The target was an allene oxide cyclase barrel-like domain-containing protein from Streptomyces.

Target sequence: MSAATGLAALLVCSHPASASSSTTPVPEPEAVFELVARQTQISSIDVDGSSGPSQGDEIVVSGDLIFGSATVGNFGEVCTMTRTAPLDEFDLQCAGSLTLAQGQITFQGQFTVTGAGPGDINFAITGGTGSYKTARGFIHAANVSDTDTQLTVHLIR

Starting minibinder sequence: SRMERILRAFEALGDMLPYSDSAGAFLRRAFYAVVDESGLSEEEKARFKAEFDAHLERRREYYLRMRAEHGLPPQ

Predicted complex (target, then binder):
């Protein structure tokens, strides 16, 4: 039985803002929360029509963000193949956004795919909008099915 | 072997793609070209091609079932 993990690591959601106990601007401590990214649309793009995976080829994904049992937003992600040699491993550089009621969180990072799969995937949070305009931190991604990725968001605002 | 490592990497890459006729056709065409240039016997080439085709079909079946379970339309 092939229990192949079916999908590129995809990303996830915000914690609702918590009020700090101070009127001075103080960064909030790290919030850690979990989401499921459920892909609903995914494509691949062959940049040059070549006979193999090649540098510049893209995987494009969008879908729903789920917290508990509720859909709380959506996400989009583009991954670009940056290395395809040797042919038994591939580097993918990904960037994307989580769209939530309170704003957007942006992220990026690279991982390598081999016959053992993509391994442990972590993306840097690069910023955001709205309530997330100062966002930093990272997102750990783990595929749980062909359509679902469990995301653990380590958010610093 | 080298070709087994390449097969497993192509399988893993395919698992990151959605089912679509164009993505499947692209990956199959790419893998077949690698196999055809490999220097393996014709029997071995046929075996690797068949193994990859089977993987793509199993992936398609699982993907379509998971979409149906979550109320998503087929592609």
């Amino acid at each position: 039985m092939s229990a192949a993990t079916g999908l590129a690591a995809l990303l996830v959601c915000s914690h609702p803002a918590s009020a700090s106990s101070s009127t001075t601007p103080v960064p909030e401590p790290e919030a850690v929360f979990e989401l499921v990214a459920r892909q609903t649309q995914i494509s691949s793009i062959d940049v040059d029509g070549s006979s193999g995976p090649s540098q510049g080829d893209e995987i494009v994904v969008s879908g729903d963000l789920i917290f508990g049992s509720a859909t709380v937003g959506n996400f989009g992600e583009v991954c670009t193949m940056t290395r395809t040699a040797p042919l038994d491993e591939f580097d993918l550089q990904c960037a994307g956004s989580l769209t939530l009621a309170q704003g957007q969180i942006t992220f990026q990072g690279q991982f390598t795919v081999t016959g053992a799969g993509p391994g442990d995937i972590n993306f840097a949070i690069t910023g955001g909008t709205g309530s997330y305009k100062t966002a930093r931190g990272f997102i750990h991604a783990a595929n749980v099915s062909d359509t679902d990725t469990q995301l653990t968001v380590h958010l610093i605002r | 072997s080298r070709m087994e490592r390449i097969l497993r990497a192509f399988e893993a890459l395919g698992d990151m793609l959605p089912y679509s006729d164009s993505a499947g056709a692209f990956l199959r065409r790419a893998f077949y070209a690698v196999v055809d240039e490999s220097g393996l016997s014709e029997e071995e080439k046929a075996r690797f091609k068949a193994e990859f085709d089977a993987h793509l079909e199993r992936r398609r079946e699982y993907y379509l079932r998971m979409r149906a379970e979550h109320g998503l339309p087929p592609q």

All structures and binding effects described here came from computation, not from measurement.

## Variant 1: positions 9 and 30

The binder substitutions p.Ala9Trp + p.Ala30Gln were predicted to weaken binding relative to the starting design. Ala9 in helix 1 had rested against target Asp88 and Thr114, and Ala30 in helix 2 against target Gly52. The variant could not be placed reliably, so its new contacts were unknown. Either larger side chain may have crowded a close approach, and the starting sequence remained the working design.

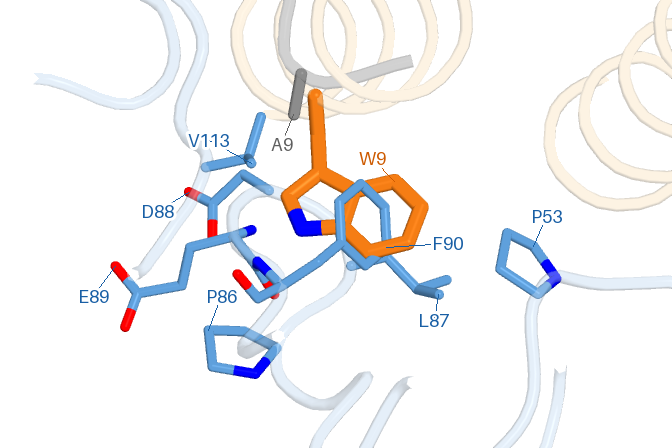
Substitution p.Ala9Trp, overlaid on the earlier pose, with the old side chain in gray, the new one in orange and target residues, including Asp88 and Phe90, in blue. Only one of the repeated predictions is pictured each time, with dashes for its possible hydrogen bonds; the text goes by what most predictions agree on, which may be fewer bonds.

## Variant 2: positions 34 and 72

Combining p.Val34Lys + p.Leu72Phe was predicted to destabilize the complex. Binder Val34 in helix 2 had touched target Leu87, while Leu72, in the binder's tail, had touched target Thr40. No dependable structure emerged. A charge beside a leucine or a rigid ring beside Thr40 could each have been unfavorable, and neither substitution was kept.

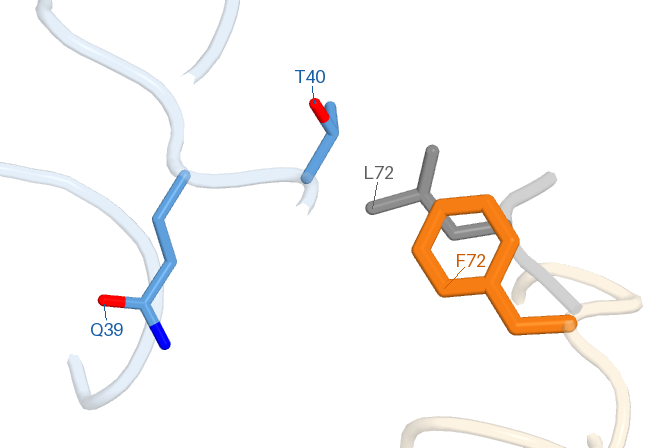
Substitution p.Leu72Phe beside target Gln39 and Thr40.

## Variant 3: position 70

Weaker binding was predicted for p.His70Trp. In helix 3 of the working design, His70 lay against target Arg38. Tryptophan can stack well with arginine, but its larger ring needs room. The variant's placement was too uncertain to show whether size was the problem, and histidine stayed.

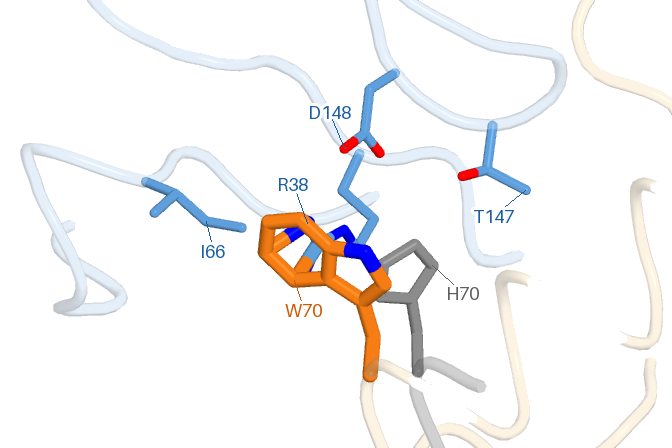
Substitution p.His70Trp with target Arg38, Thr147 and Asp148.

## Variant 4: positions 63 and 66

The helix 3 pair p.Tyr63Phe + p.Met66Tyr left predicted binding about the same. Binder residue 63 shifted its contact from target Thr147 to Asp146. Met66 had only grazed this target loop, whereas Tyr66 leaned on Thr147 and hydrogen-bonded to it. Elsewhere, binder Arg8 lost contact with target Gly115. Gains and losses may have balanced, and the pair was not adopted.

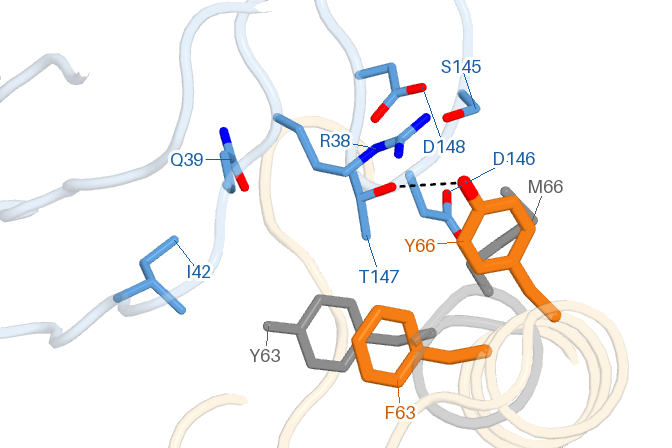
Substitutions p.Tyr63Phe + p.Met66Tyr near target Ser145, Asp146 and Thr147.

## Variant 5: position 30

On its own, p.Ala30Ile was predicted to destabilize the complex. Binder Ala30 had sat against target Gly52, and glycine lets a neighbor come very close to the backbone. A branched side chain plausibly obstructed that approach, as glutamine might have in variant 1. No trustworthy arrangement was available to check this, and alanine was retained.

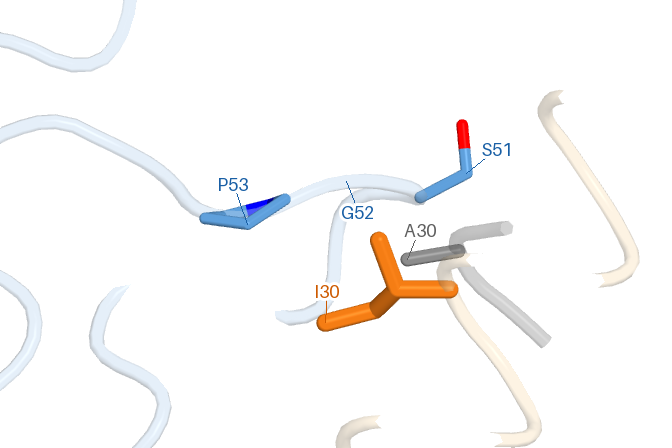
Substitution p.Ala30Ile facing target Ser51, Gly52 and Pro53.

## Variant 6: positions 29 and 59

With p.Arg29Asn + p.Arg59Leu, binding was predicted to weaken. Binder Arg29 in helix 2 had skimmed target Asp46 and Ser51, and Arg59 in helix 3 had skimmed target Asp146. Opposite charges attract even without tight contact, so removing the arginines may have cost some attraction. The new geometry was unresolved, neither substitution could be singled out, and both were dropped.

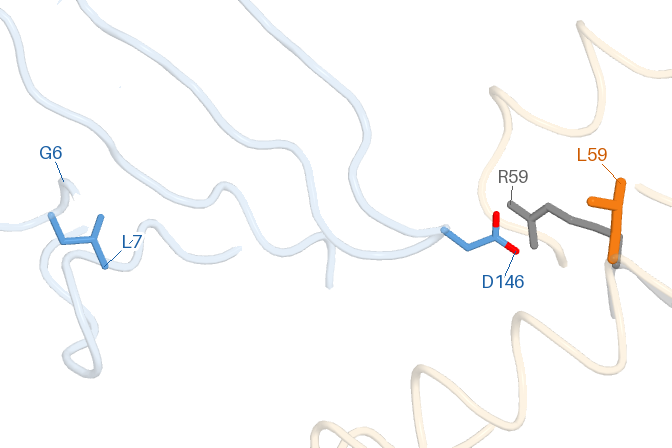
Substitution p.Arg59Leu with target Gly6, Leu7 and Asp146.

## Variant 7: position 58

The substitution p.Arg58Gln was predicted to be essentially neutral. Neither arginine nor glutamine at this helix 3 position made a lasting contact with the target, which probably explained why the charge was dispensable. The working design was unchanged.

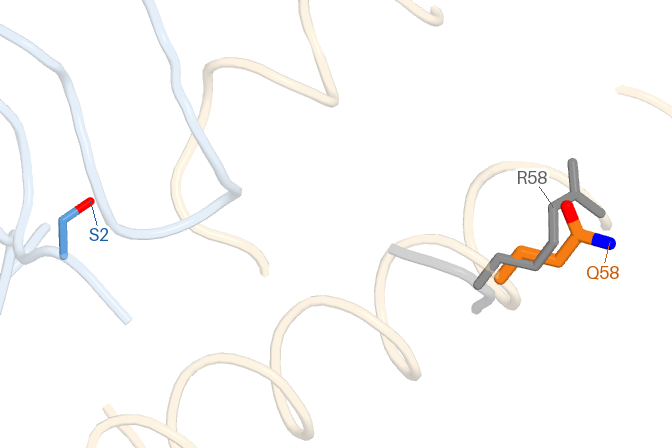
Substitution p.Arg58Gln with target Ser2.

## Variant 8: position 17

In the loop after helix 1, p.Leu17Phe was predicted to strengthen binding. Leucine had reached only target Ile59, but phenylalanine also met Cys79 and Leu92 on the target's strands. Its broad ring appeared to cover this hydrophobic patch more fully. Binder Leu13 also gained contact with target Leu92, and binder Ala33 with target Ser51. This variant became the working design.

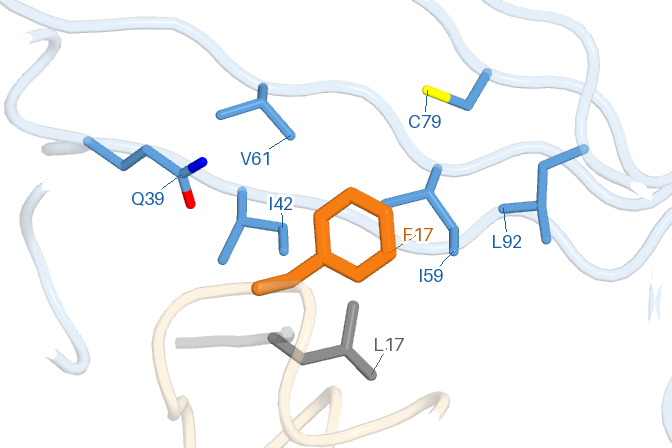
Substitution p.Leu17Phe near target Ile59, Cys79 and Leu92, with the old binder overlaid on the new pose.

## Variant 9: position 29

Predicted stability hardly moved with p.Arg29His. Binder Arg29 had been just within reach of target Ser51, and histidine settled more firmly against it. Closer contact with a small polar loop residue apparently offered little net benefit, so arginine stayed.

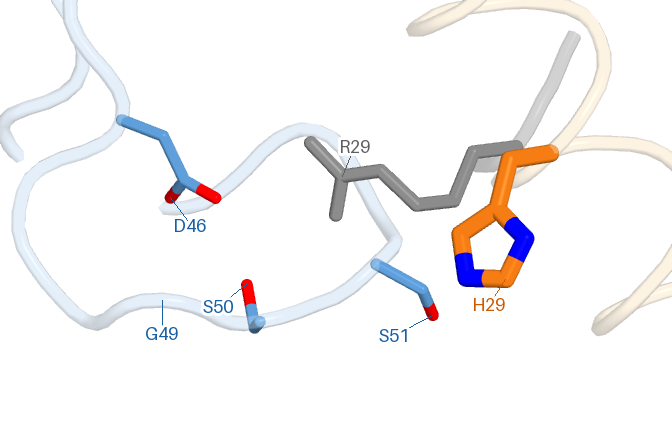
Substitution p.Arg29His beside target Asp46 and Ser51.

## Variant 10: position 23

Near the start of helix 2, p.Ala23Val was predicted to stabilize the complex. Alanine had only brushed target Ser44, whereas valine reached target Ile42 and Ile59, suitable partners for its extra methyl groups. Neighboring binder Ser22 also gained hydrogen bonds with target Ser44. Both the nonpolar contact and the better seating of this helix end may have helped, and Val23 was carried forward.

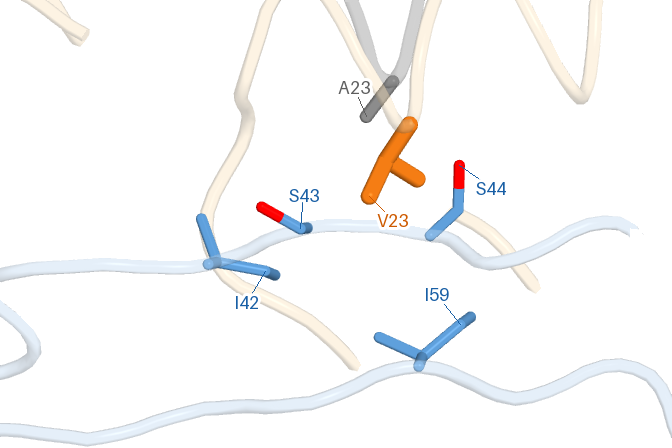
Substitution p.Ala23Val among target Ile42, Ser44 and Ile59.

## Variant 11: position 17

The reversion p.Phe17Leu was predicted to weaken binding greatly. Leucine kept the contact with target Ile59 but gave up Cys79 and Leu92. A backbone hydrogen bond between binder Ala30 and target Ser51 also disappeared, and a new bond from binder His70 to target Arg38 evidently did not compensate. This supported the inference that the patch needed the ring's reach, and Phe17 was kept.

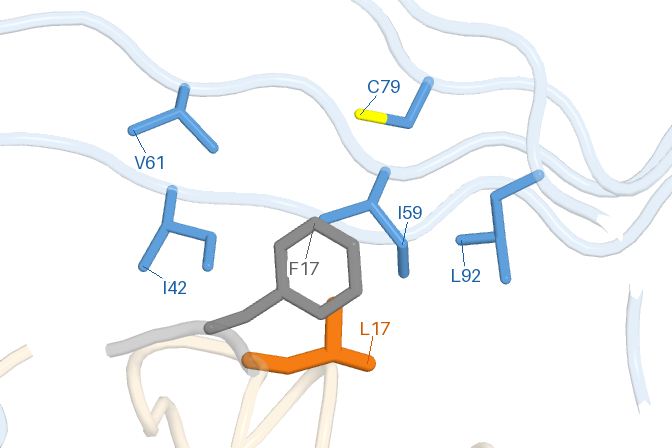
Substitution p.Phe17Leu with target Ile59, Cys79 and Leu92.

## Variant 12: positions 9 and 66

Together, p.Ala9Thr + p.Met66Glu were predicted to strengthen binding. Binder Thr9 preserved alanine's contacts with target Asp88 and Thr114, added Phe90, and hydrogen-bonded to the backbone of Asp88 and Gly115. Threonine carries both a hydroxyl and a methyl group, matching this mixed environment.

Where binder Met66 had made only glancing contact, Glu66 hydrogen-bonded to target Ser145 and Thr147 and to the backbone of Asp146 and Thr147. It also brought negative charge close to target Asp146 and Asp148, a possible cost. The benefit could not be divided between the substitutions, and both entered the working design.

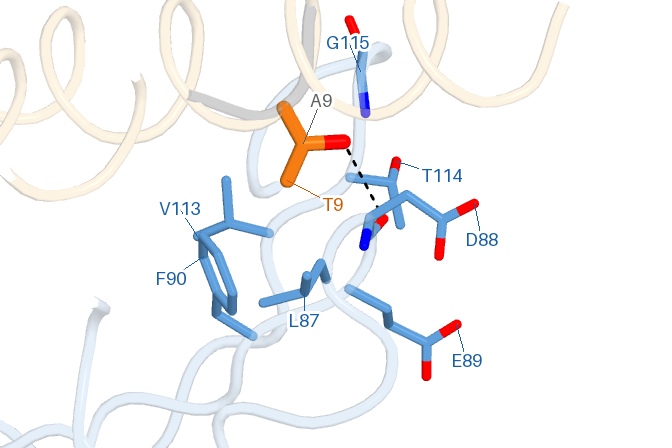
Substitution p.Ala9Thr amid target Asp88, Phe90, Thr114 and Gly115.

## Variant 13: position 8

No appreciable change in binding was predicted for p.Arg8Gln in helix 1. Arginine had lain against target Gly115, while glutamine only skirted it and Thr114. Binder Val23 lost target Ile59, but binder Ser20, Tyr63 and His70 gained contacts with target Ile42, Gln39 and Thr147, respectively. These shifts may have offset one another, and Arg8 remained.

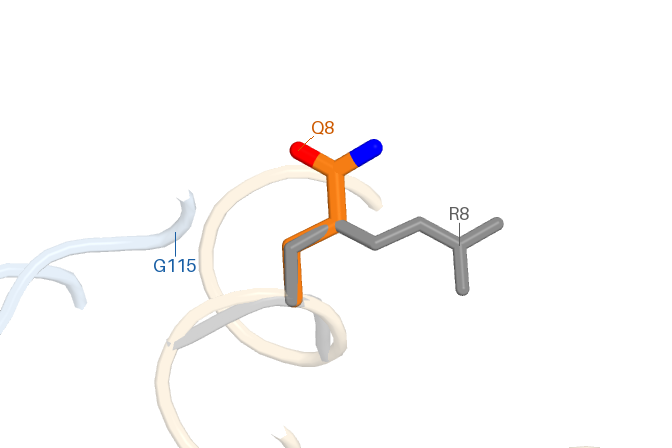
Substitution p.Arg8Gln next to target Gly115.

## Variant 14: position 9

The substitution p.Thr9Ile was predicted to destabilize the complex severely. Isoleucine still touched target Asp88, Phe90 and Thr114, but the hydrogen bonds to the backbone of Asp88 and Gly115 were gone. New contacts from binder Leu13 to target Met81 and from binder His70 to target Thr147 did not rescue it. Since both side chains are beta-branched, the comparison pointed to the missing hydroxyl, perhaps compounded by extra bulk. Threonine stayed.

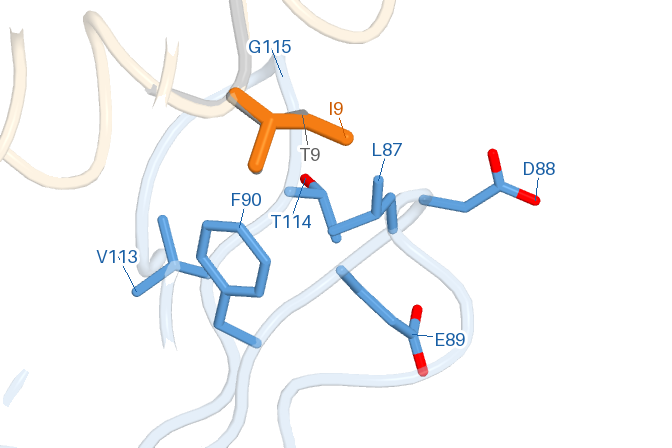
Substitution p.Thr9Ile with target Asp88, Phe90, Thr114 and Gly115.

## Variant 15: position 63

In helix 3, p.Tyr63Ser was predicted to strengthen binding greatly. Tyrosine had rested on target Asp146 and Thr147, whereas serine hydrogen-bonded to Asp146. That aspartate also gained a contact with binder Pro18 and a hydrogen bond to the backbone of binder Tyr19, and its charge no longer sat close to that of binder Glu66. Binder Ser20 bonded to the backbone of target Ile42, although binder Val23 lost target Ile59.

A small polar residue probably let the target loop settle into the binder, something the phenylalanine ring in variant 4 would not have allowed. Ser63 joined the working design.

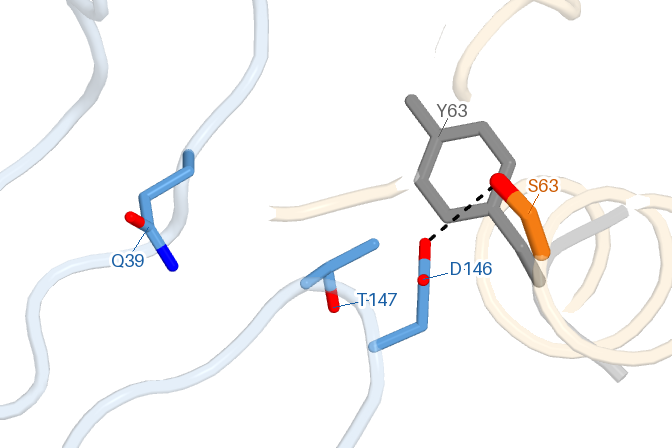
Substitution p.Tyr63Ser near target Gln39, Asp146 and Thr147.

## Variant 16: positions 9 and 10

For p.Thr9His + p.Phe10Trp in helix 1, the prediction was a much less stable complex. Binder His9 kept the hydrogen bonds to the backbone of target Asp88 and Gly115 but lost contact with Phe90. Binder Phe10 had touched target Pro53 and Phe90, and tryptophan exchanged Pro53 for Leu87 and Asp88.

Despite some gains elsewhere, binder Arg5 lost its salt bridge to target Asp88, and binder Ile6 and Arg8 parted from target Leu87 and Gly115. Either larger ring may have displaced the helix, suggesting that hydrogen bonds at position 9 were insufficient without a good fit. The pair was not kept.

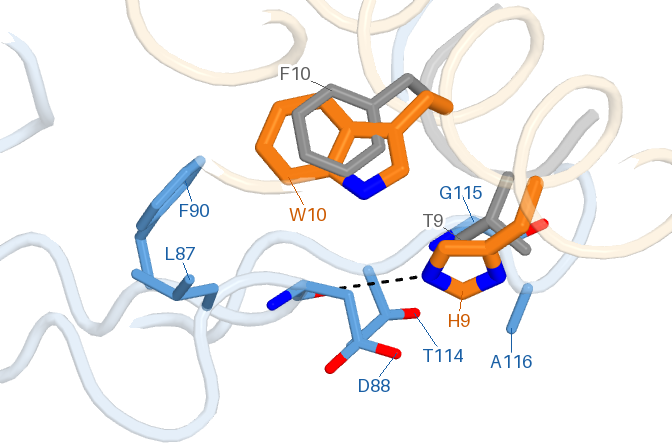
Substitutions p.Thr9His + p.Phe10Trp near target Leu87, Asp88, Phe90 and Gly115, with the old binder overlaid on the new pose.

## The resulting design

The best design overall was variant 15, carrying p.Ala9Thr + p.Leu17Phe + p.Ala23Val + p.Tyr63Ser + p.Met66Glu. It was predicted to bind far more strongly than the start, and its interface was modelled with confidence.

Final sequence: SRMERILRTFEALGDMFPYSDSVGAFLRRAFYAVVDESGLSEEEKARFKAEFDAHLERRREYSLRERAEHGLPPQ

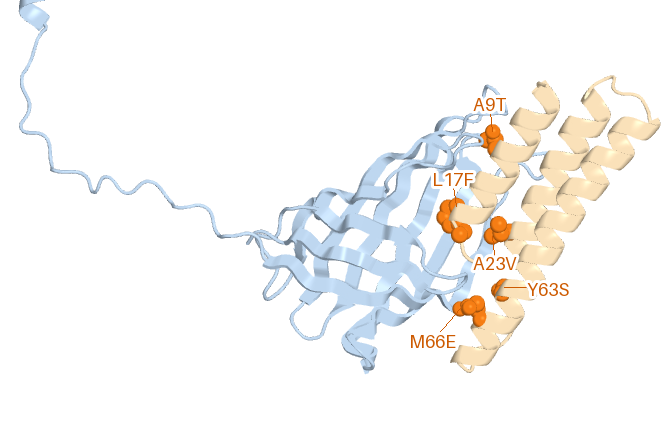
The whole final complex, with the target in pale blue, the binder in pale orange and side chains that differ from the start as orange spheres.

The predictions favored a binder with a hydrophobic anchor and well-fitted polar contacts to the target's loops. Binder position 17 called for an aromatic ring over target Ile59, Cys79 and Leu92. Position 9 did best with threonine, compact and able to bond to the target backbone, and position 63 with a small hydrogen-bonding partner for target Asp146. Valine was preferred to alanine at position 23, although it finally lay against target Ser43 instead of the isoleucines. Glutamate at position 66 bonded to target Ser145, but its contribution was never isolated.

The predictions argued against shrinking binder Phe17 to leucine, making position 9 larger and nonpolar, or adding bulk at Ala30 or His70. Paired substitutions gave less specific warnings against larger rings at positions 9 and 10, lysine at 34 with phenylalanine at 72, and removing both Arg29 and Arg59, which in the final model formed salt bridges with target Asp46 and Asp146.